Biochemist: The target is a CopY family transcriptional repressor from Bacteroidota: MERLTRAEEPVMHIIWSKQKVFVKDIIELMPEPKPPYNTISSLVRILESKGLVGHEAYGKTHMYYPKVSKNEYRRSIFSGMMSDYFDGSYESLMSFIVSSKDLSAEEAKKLKDIINKKDHE

The starting design is a 91-residue minibinder: SLAREALRIVARVLERIAAAYLRKIEENADRLSPDEIFQIKQFIRFLNTLIRIPRYLLRSAEADNVTPESIKRAVDDYFDSDEEDDEEALQ

Computed backbone of the complex, before any changes:
């Protein structure tokens, strides 16, 4: 699942919050200065192409709704970041933590001792 | 238990790493583009999600014997819940 861009996030959060919206409703809920209609309409169509949003025809306009829940999106993004940054590996994650400048020498030793004992799973 | 101690250390260190990244945004706001700030905030959100897993496990009896199944359950429970969205804190 593709990540939301900086421009897309506020639009998608409105769609998740309201569940059923027209572009006009999204604009009304955006902070000042209000964006042009075509800007929001284009962002919504991008969200459709990403599979996050669907529509239903209502006369000459479309009503938009989320196809993926906020939590489903967040789970997908979390899984993708684990894959991208740590190859889905807790060993890589632990190496990142142990190498951190924010880890005291005592904490580093405790974690290494725990990992070397291998008392899990 | 050793498992509880490891969970506490992991959560505490991740919290400090996330705080350090947030402080870098605050100290370098005039030198970072909006897109760079956005990317750093995405990573902070990821770290905050990672922090919640050991915290969730510590609230349960399973913290004494962490297994792949208990970790998977904690991840699933976190994403199936209506817990607070960290995005509002980051603005």
């Amino acid at each position: 699942m593709e990540r939301l861009t900086r421009a897309e996030e506020p639009v998608m959060h409105i769609i998740w919050s309201k569940q059923k919206v027209f572009v006009k409703d999204i604009i009304e809920l955006m902070p000042e200065p209000k964006p042009p209609y075509n800007t929001i309409s284009s962002l919504v169509r991008i969200l459709e192409s990403k599979g996050l949003v669907g529509h239903e025809a209502y006369g000459k306009t479309h009503m938009y709704y989320p196809k993926v829940s906020k939590n489903e999106y967040r789970r997908s993004i979390f899984s993708g970041m684990m894959s991208d940054y740590f190859d889905g590996s807790y060993e890589s994650l632990m190496s990142f933590i142990v190498s951190s400048k924010d880890l005291s020498a005592e904490e580093a030793k405790k974690l290494k001792d725990i990992i070397n004992k291998k008392d899990h799973e | 238990s050793l498992a509880r101690e490891a969970l506490r250390i992991v959560a505490r260190v991740l919290e400090r790493i996330a705080a350090a990244y947030l402080r870098k945004i605050e100290e370098n706001a005039d030198r970072l583009s909006p897109d760079e700030i956005f990317q750093i905030k995405q990573f902070i959100r990821f770290l905050n999600t990672l922090i919640r897993i050991p915290r969730y496990l510590l609230r349960s009896a399973e913290a004494d014997n962490v297994t792949p199944e208990s970790i998977k359950r904690a991840v699933d429970d976190y994403f199936d819940s209506d817990e607070e969205d960290d995005e509002e804190a980051l603005q």

How does it sit?

Structural biologist: All structures and effects here are predicted, with no measurements behind them. Binder helix 1 lies along target I97, L103 and I114. Helix 2 sets F38 against target R6, and F46 among target F78, M81, M82 and F86. Helix 3 and the following acidic loop meet target R74 and R75. This design is our first reference, and each improvement replaces it.

Biochemist: How would you classify the binder variant R12M, R45E, F46Y, F79L?

Structural biologist: Strongly affinity-reducing, by prediction. No reliable pose emerges. The arginines originally pair with target E107 and E9, so removing their positive charges may hurt, as may adding a hydroxyl to F46's greasy surroundings.

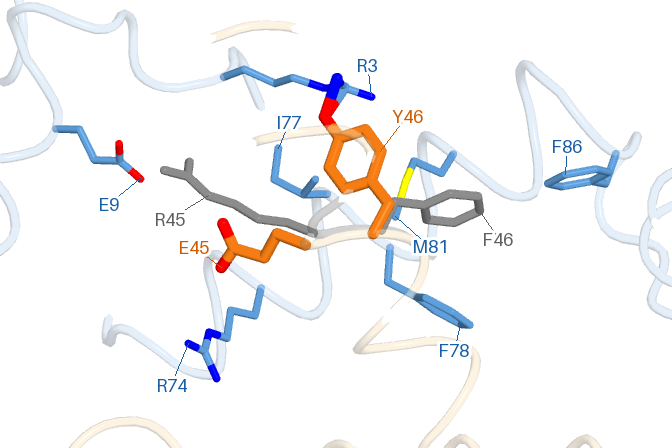
F46Y and R45E near target E9, F78 and F86, with old side chains gray, new ones orange and target residues blue. The close-ups each come from a single predicted structure, whose polar contacts are dashed; the text follows the consensus of the predictions, so the two can differ.

Biochemist: Would you expect R12N, A20I, D76E and F79D to destabilise the complex?

Structural biologist: Yes, severely, the predictions suggest. The binder has no convincing placement. Aspartate probably cannot replace F79's ring against target R74, R75 and F78, though the other mutations may contribute.

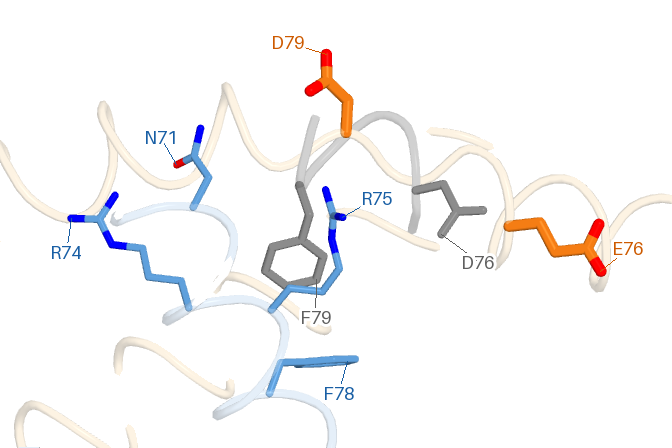
F79D and D76E near target R74, R75 and F78.

Biochemist: Is L14F with F46L deleterious?

Structural biologist: No, it is predicted neutral, so the reference stays. Binder F14 adds target L93 and F96 to its I97 contact, while L46 trades target M82 and F86 for Y85. Gains and losses may cancel.

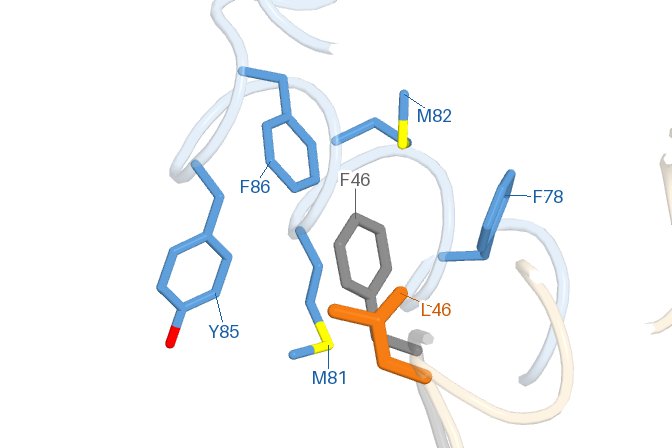
F46L near target M82, Y85 and F86.

Biochemist: Before I order I17V, F43N, D85E, E87D, does it bind better or worse?

Structural biologist: Much worse in the model, with no trustworthy pose. Binder I17 and F43 both originally touch target F96, which smaller or polar replacements may cover poorly.

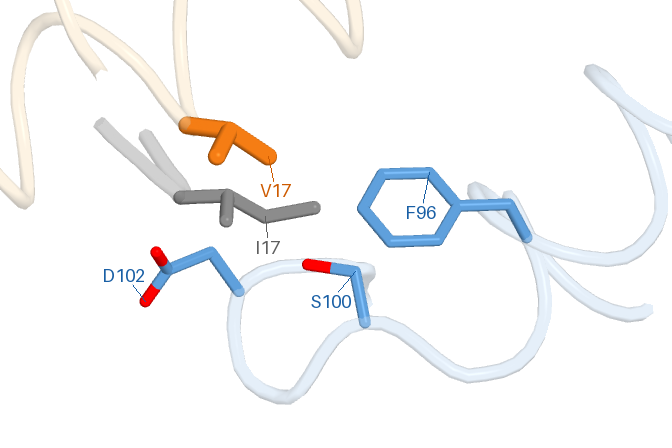
I17V near target F96 and S100.

Biochemist: Does L2K, A6L, D35G, F38I outperform the reference?

Structural biologist: No, it is predicted to underperform. Glycine forfeits D35's salt bridge to target R6, and isoleucine reaches only R6, where F38 also covers target T5 and E9. That thinner coverage may explain the drop.

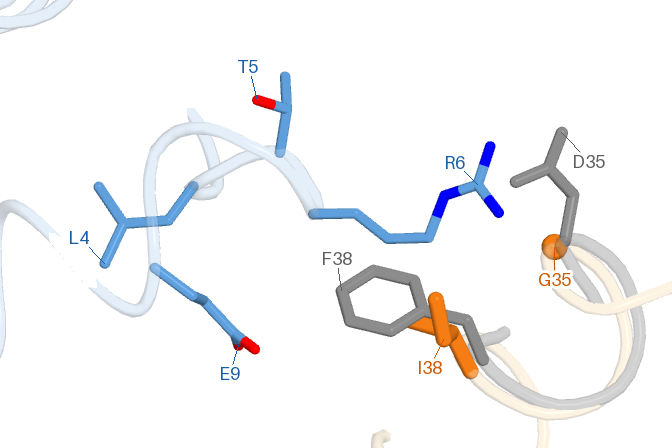
F38I and D35G near target T5, R6 and E9.

Biochemist: Is F43E, R45V, F46V, V75A an improvement?

Structural biologist: No, a large predicted step backward, without a dependable pose. Helix 2 gives up its rings against target Y85 and F86 and its charge partner for target E9, plausibly too much together.

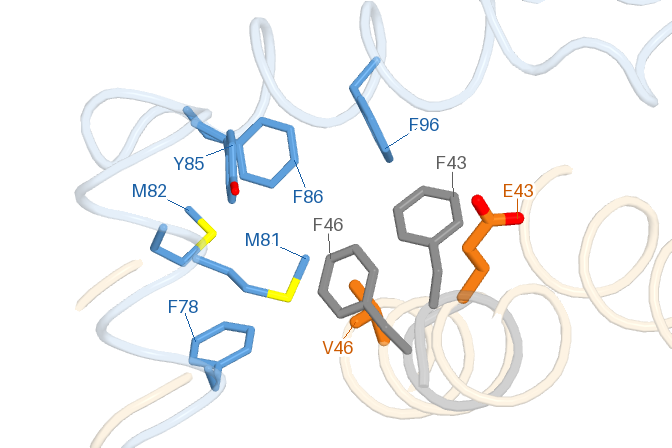
F46V and F43E near target F78, Y85 and F96.

Biochemist: How does V13T, Q39E, T49Q classify?

Structural biologist: As affinity-enhancing in the model, so it becomes the reference. Binder E39 forms a salt bridge to target R3 that glutamine lacks, a plausible contributor. T13 still meets target I97 and L103, and Q49 target F78.

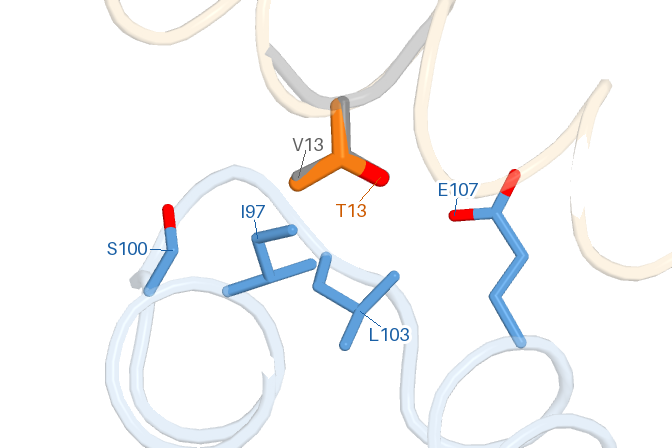
V13T near target I97 and L103.

Biochemist: Would F38H, Q49S, A61S and D80A destabilise the complex?

Structural biologist: No, computed stability is about the same, and the reference stays. Binder H38 keeps phenylalanine's contacts and hydrogen-bonds to the target backbone at L4 and R6, perhaps offsetting D80's lost bridge to target R75.

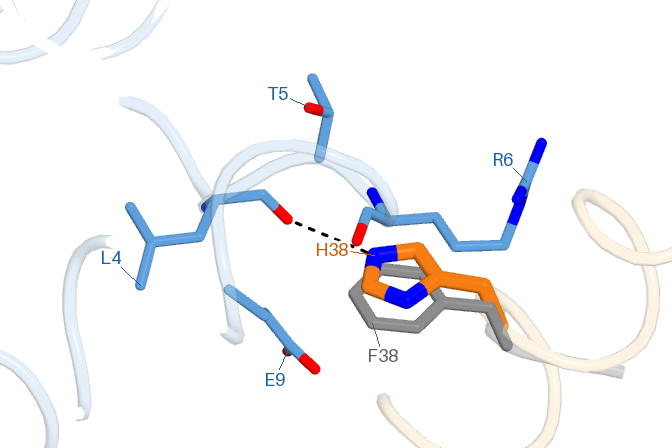
F38H near target L4, R6 and E9.

Biochemist: Is K72E with E84N deleterious?

Structural biologist: No, it is predicted advantageous, and both carry forward. Neither old residue has a steady partner. Now E72 on helix 3 hydrogen-bonds to target Y90, and loop residue N84 to target N71 and R74. Either could be responsible.

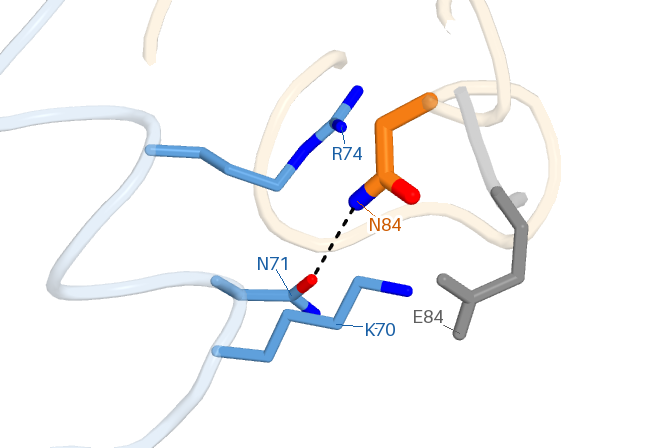
E84N near target N71 and R74.

Biochemist: Would L14R, D35A, N84L bind better or worse?

Structural biologist: Predicted binding drops sharply, leaving no credible pose. Arginine brings charge to a position facing hydrophobic target I97, while the others remove polar partners of target R6 and N71. Each could hurt.

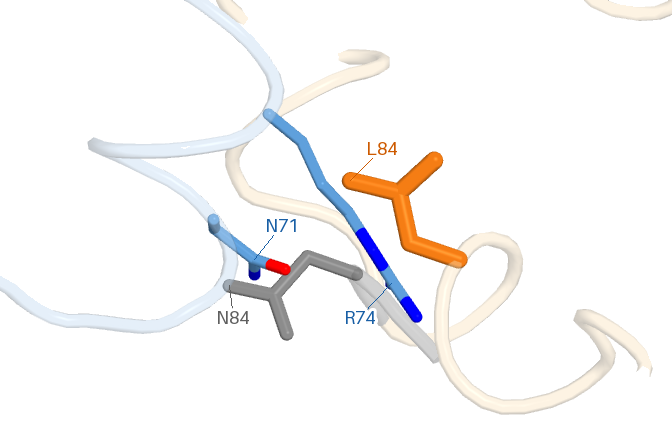
N84L near target N71 and R74.

Biochemist: Does L2K, R16K, E69A, D80A outperform the reference?

Structural biologist: Yes, by prediction, and it takes over. The contacts don't explain why: binder K2 approaches like-charged target K117, and salt bridges to target E107 and R75 disappear, although K16 keeps the hydrogen bond to target D102's backbone.

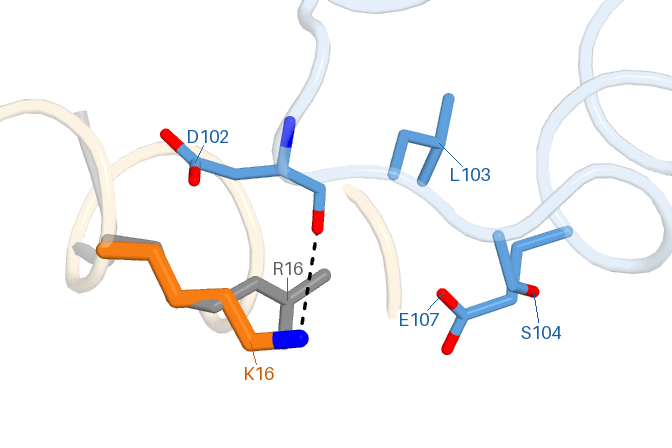
R16K near target D102 and E107.

Biochemist: Is K2R, E5Q, R12K, F38N an improvement?

Structural biologist: No, a major computed setback. Helix 1 loses salt bridges to target K110 and E107, even though position 12 stays positive. Binder N38 keeps target R6 but releases T5 and E9. Both regions may contribute.

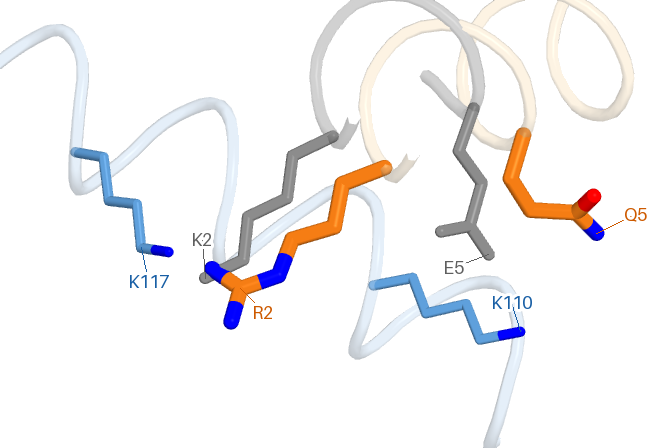
K2R and E5Q near target K110 and K117.

Biochemist: How would you classify E26R with P68E?

Structural biologist: Neutral in the model, and not retained. Position 26 has no steady partner either way, and binder E68 merely grazes target Y90.

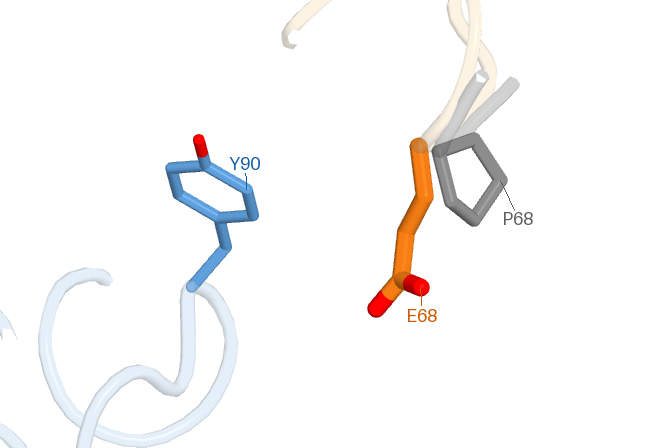
P68E near target Y90.

Biochemist: Would E26R, Y56H and D82G destabilise the complex?

Structural biologist: No, expected stability is similar, so the reference stands. None of the old residues steadily engages the target, and G82 only brushes target N71.

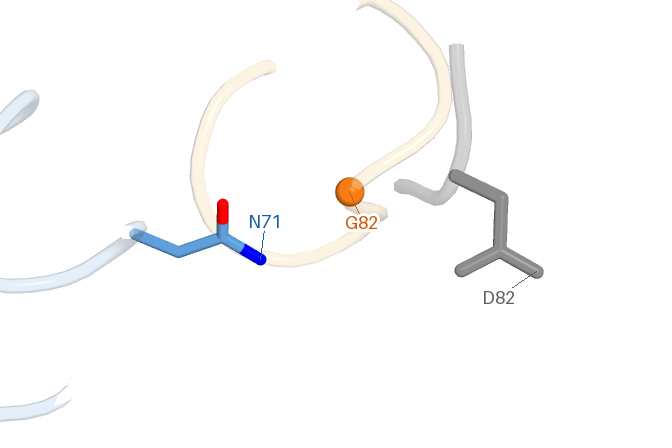
D82G near target N71.

Biochemist: Is A3S, I40R, I51V, D77A deleterious?

Structural biologist: No, it is modelled as advantageous and becomes the reference. The cause is unclear, since these positions hardly touch the target. Binder S3 skims target K118, and elsewhere L14 gains target F96, but some polar contacts vanish.

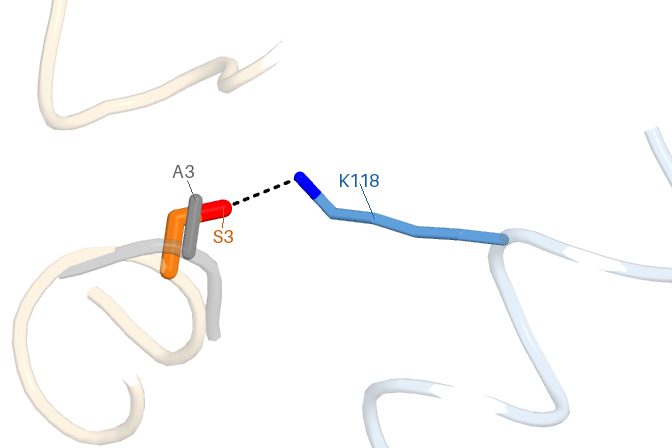
A3S near target K118.

Biochemist: If I order V75W with D85Q, should binding be better or worse?

Structural biologist: Far worse, by prediction. Binder V75 fits against target R75 and F78; tryptophan meets target F78 and S79 instead and may be too bulky. Neutral Q85 also loses the salt bridge to target R74.

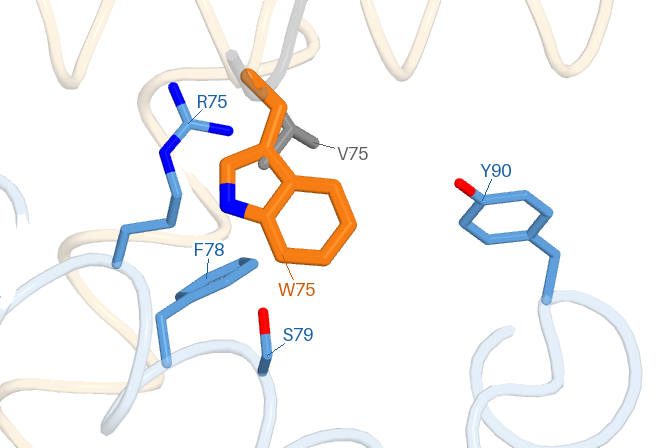
V75W near target R75, F78 and S79.

Biochemist: Does K2F, E39Q, A80D, N84E outperform the reference?

Structural biologist: No, it underperforms in the model. Binder F2 meets target M94 and D80 regains target R75, but this apparently cannot repay losing E39's bridge to target R3 and N84's hydrogen bonds.

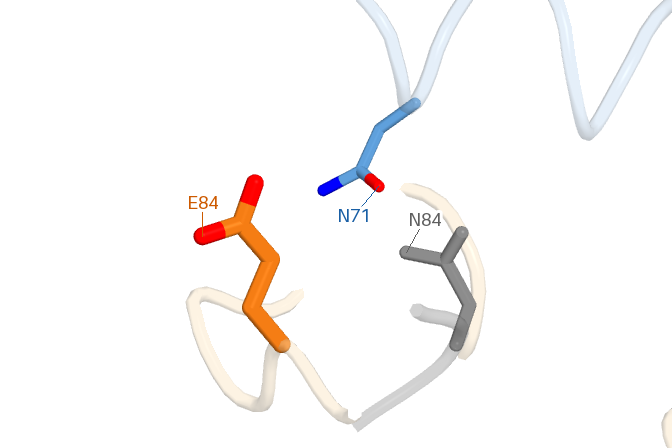
N84E near target N71, with the old binder laid onto the new pose.

Biochemist: Is F38E, A80N, E87H an improvement?

Structural biologist: No, predicted binding falls steeply. Binder E38 scarcely reaches target R6, and neighbouring E39 loses target R3. Positions 80 and 87 make little contact either way, so replacing the ring with an acid near target E9 is a suspect, though not isolated.

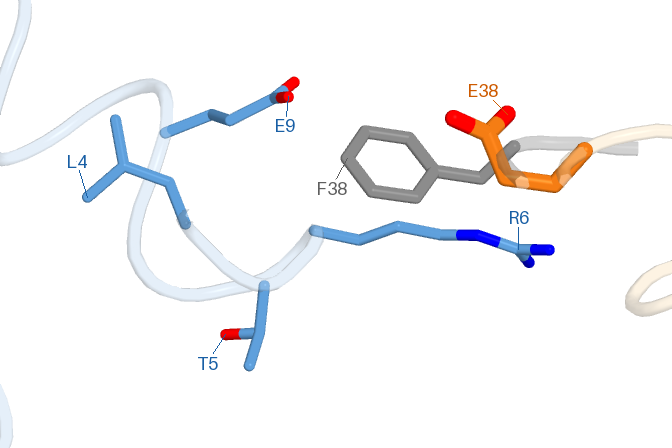
F38E near target T5, R6 and E9.

Biochemist: Which design is best overall?

Structural biologist: The one carrying L2K, A3S, V13T, R16K, Q39E, I40R, T49Q, I51V, E69A, K72E, D77A, D80A and E84N. It has a confidently modelled interface and is predicted to bind far better than the start: SKSREALRIVARTLEKIAAAYLRKIEENADRLSPDEIFERKQFIRFLNQLVRIPRYLLRSAEADNVTPASIERAVDAYFASDENDDEEALQ

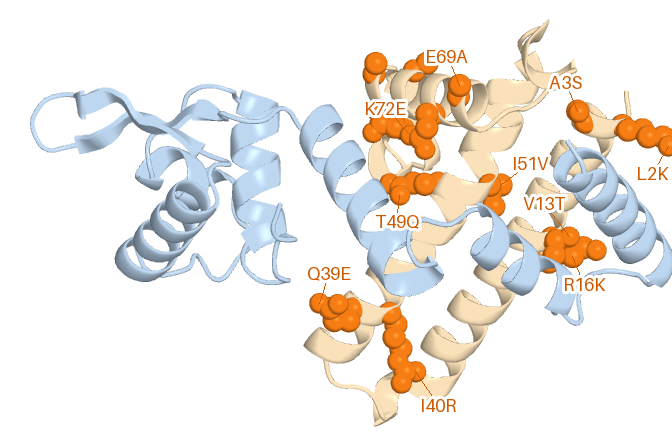
The final complex, target pale blue and binder pale orange, with side chains that differ from the start as orange spheres.

Biochemist: What does this target want from a binder?

Structural biologist: The predictions favor hydrophobic side chains at binder 14 and 17 against target F96, and at 46, 75 and 79 around target F78. Position 38 appears to want a ring, either phenylalanine or histidine.

Around these, they favor complementary polar groups: binder E39, D35 and D85 for target R3, R6 and R74; binder R45 for target E9; and binder E72 and N84 for target Y90 and N71.

They discourage charges at those hydrophobic positions, great bulk at 75, and stripping several polar partners together. Because the mutations come in groups, each single-position preference remains an inference.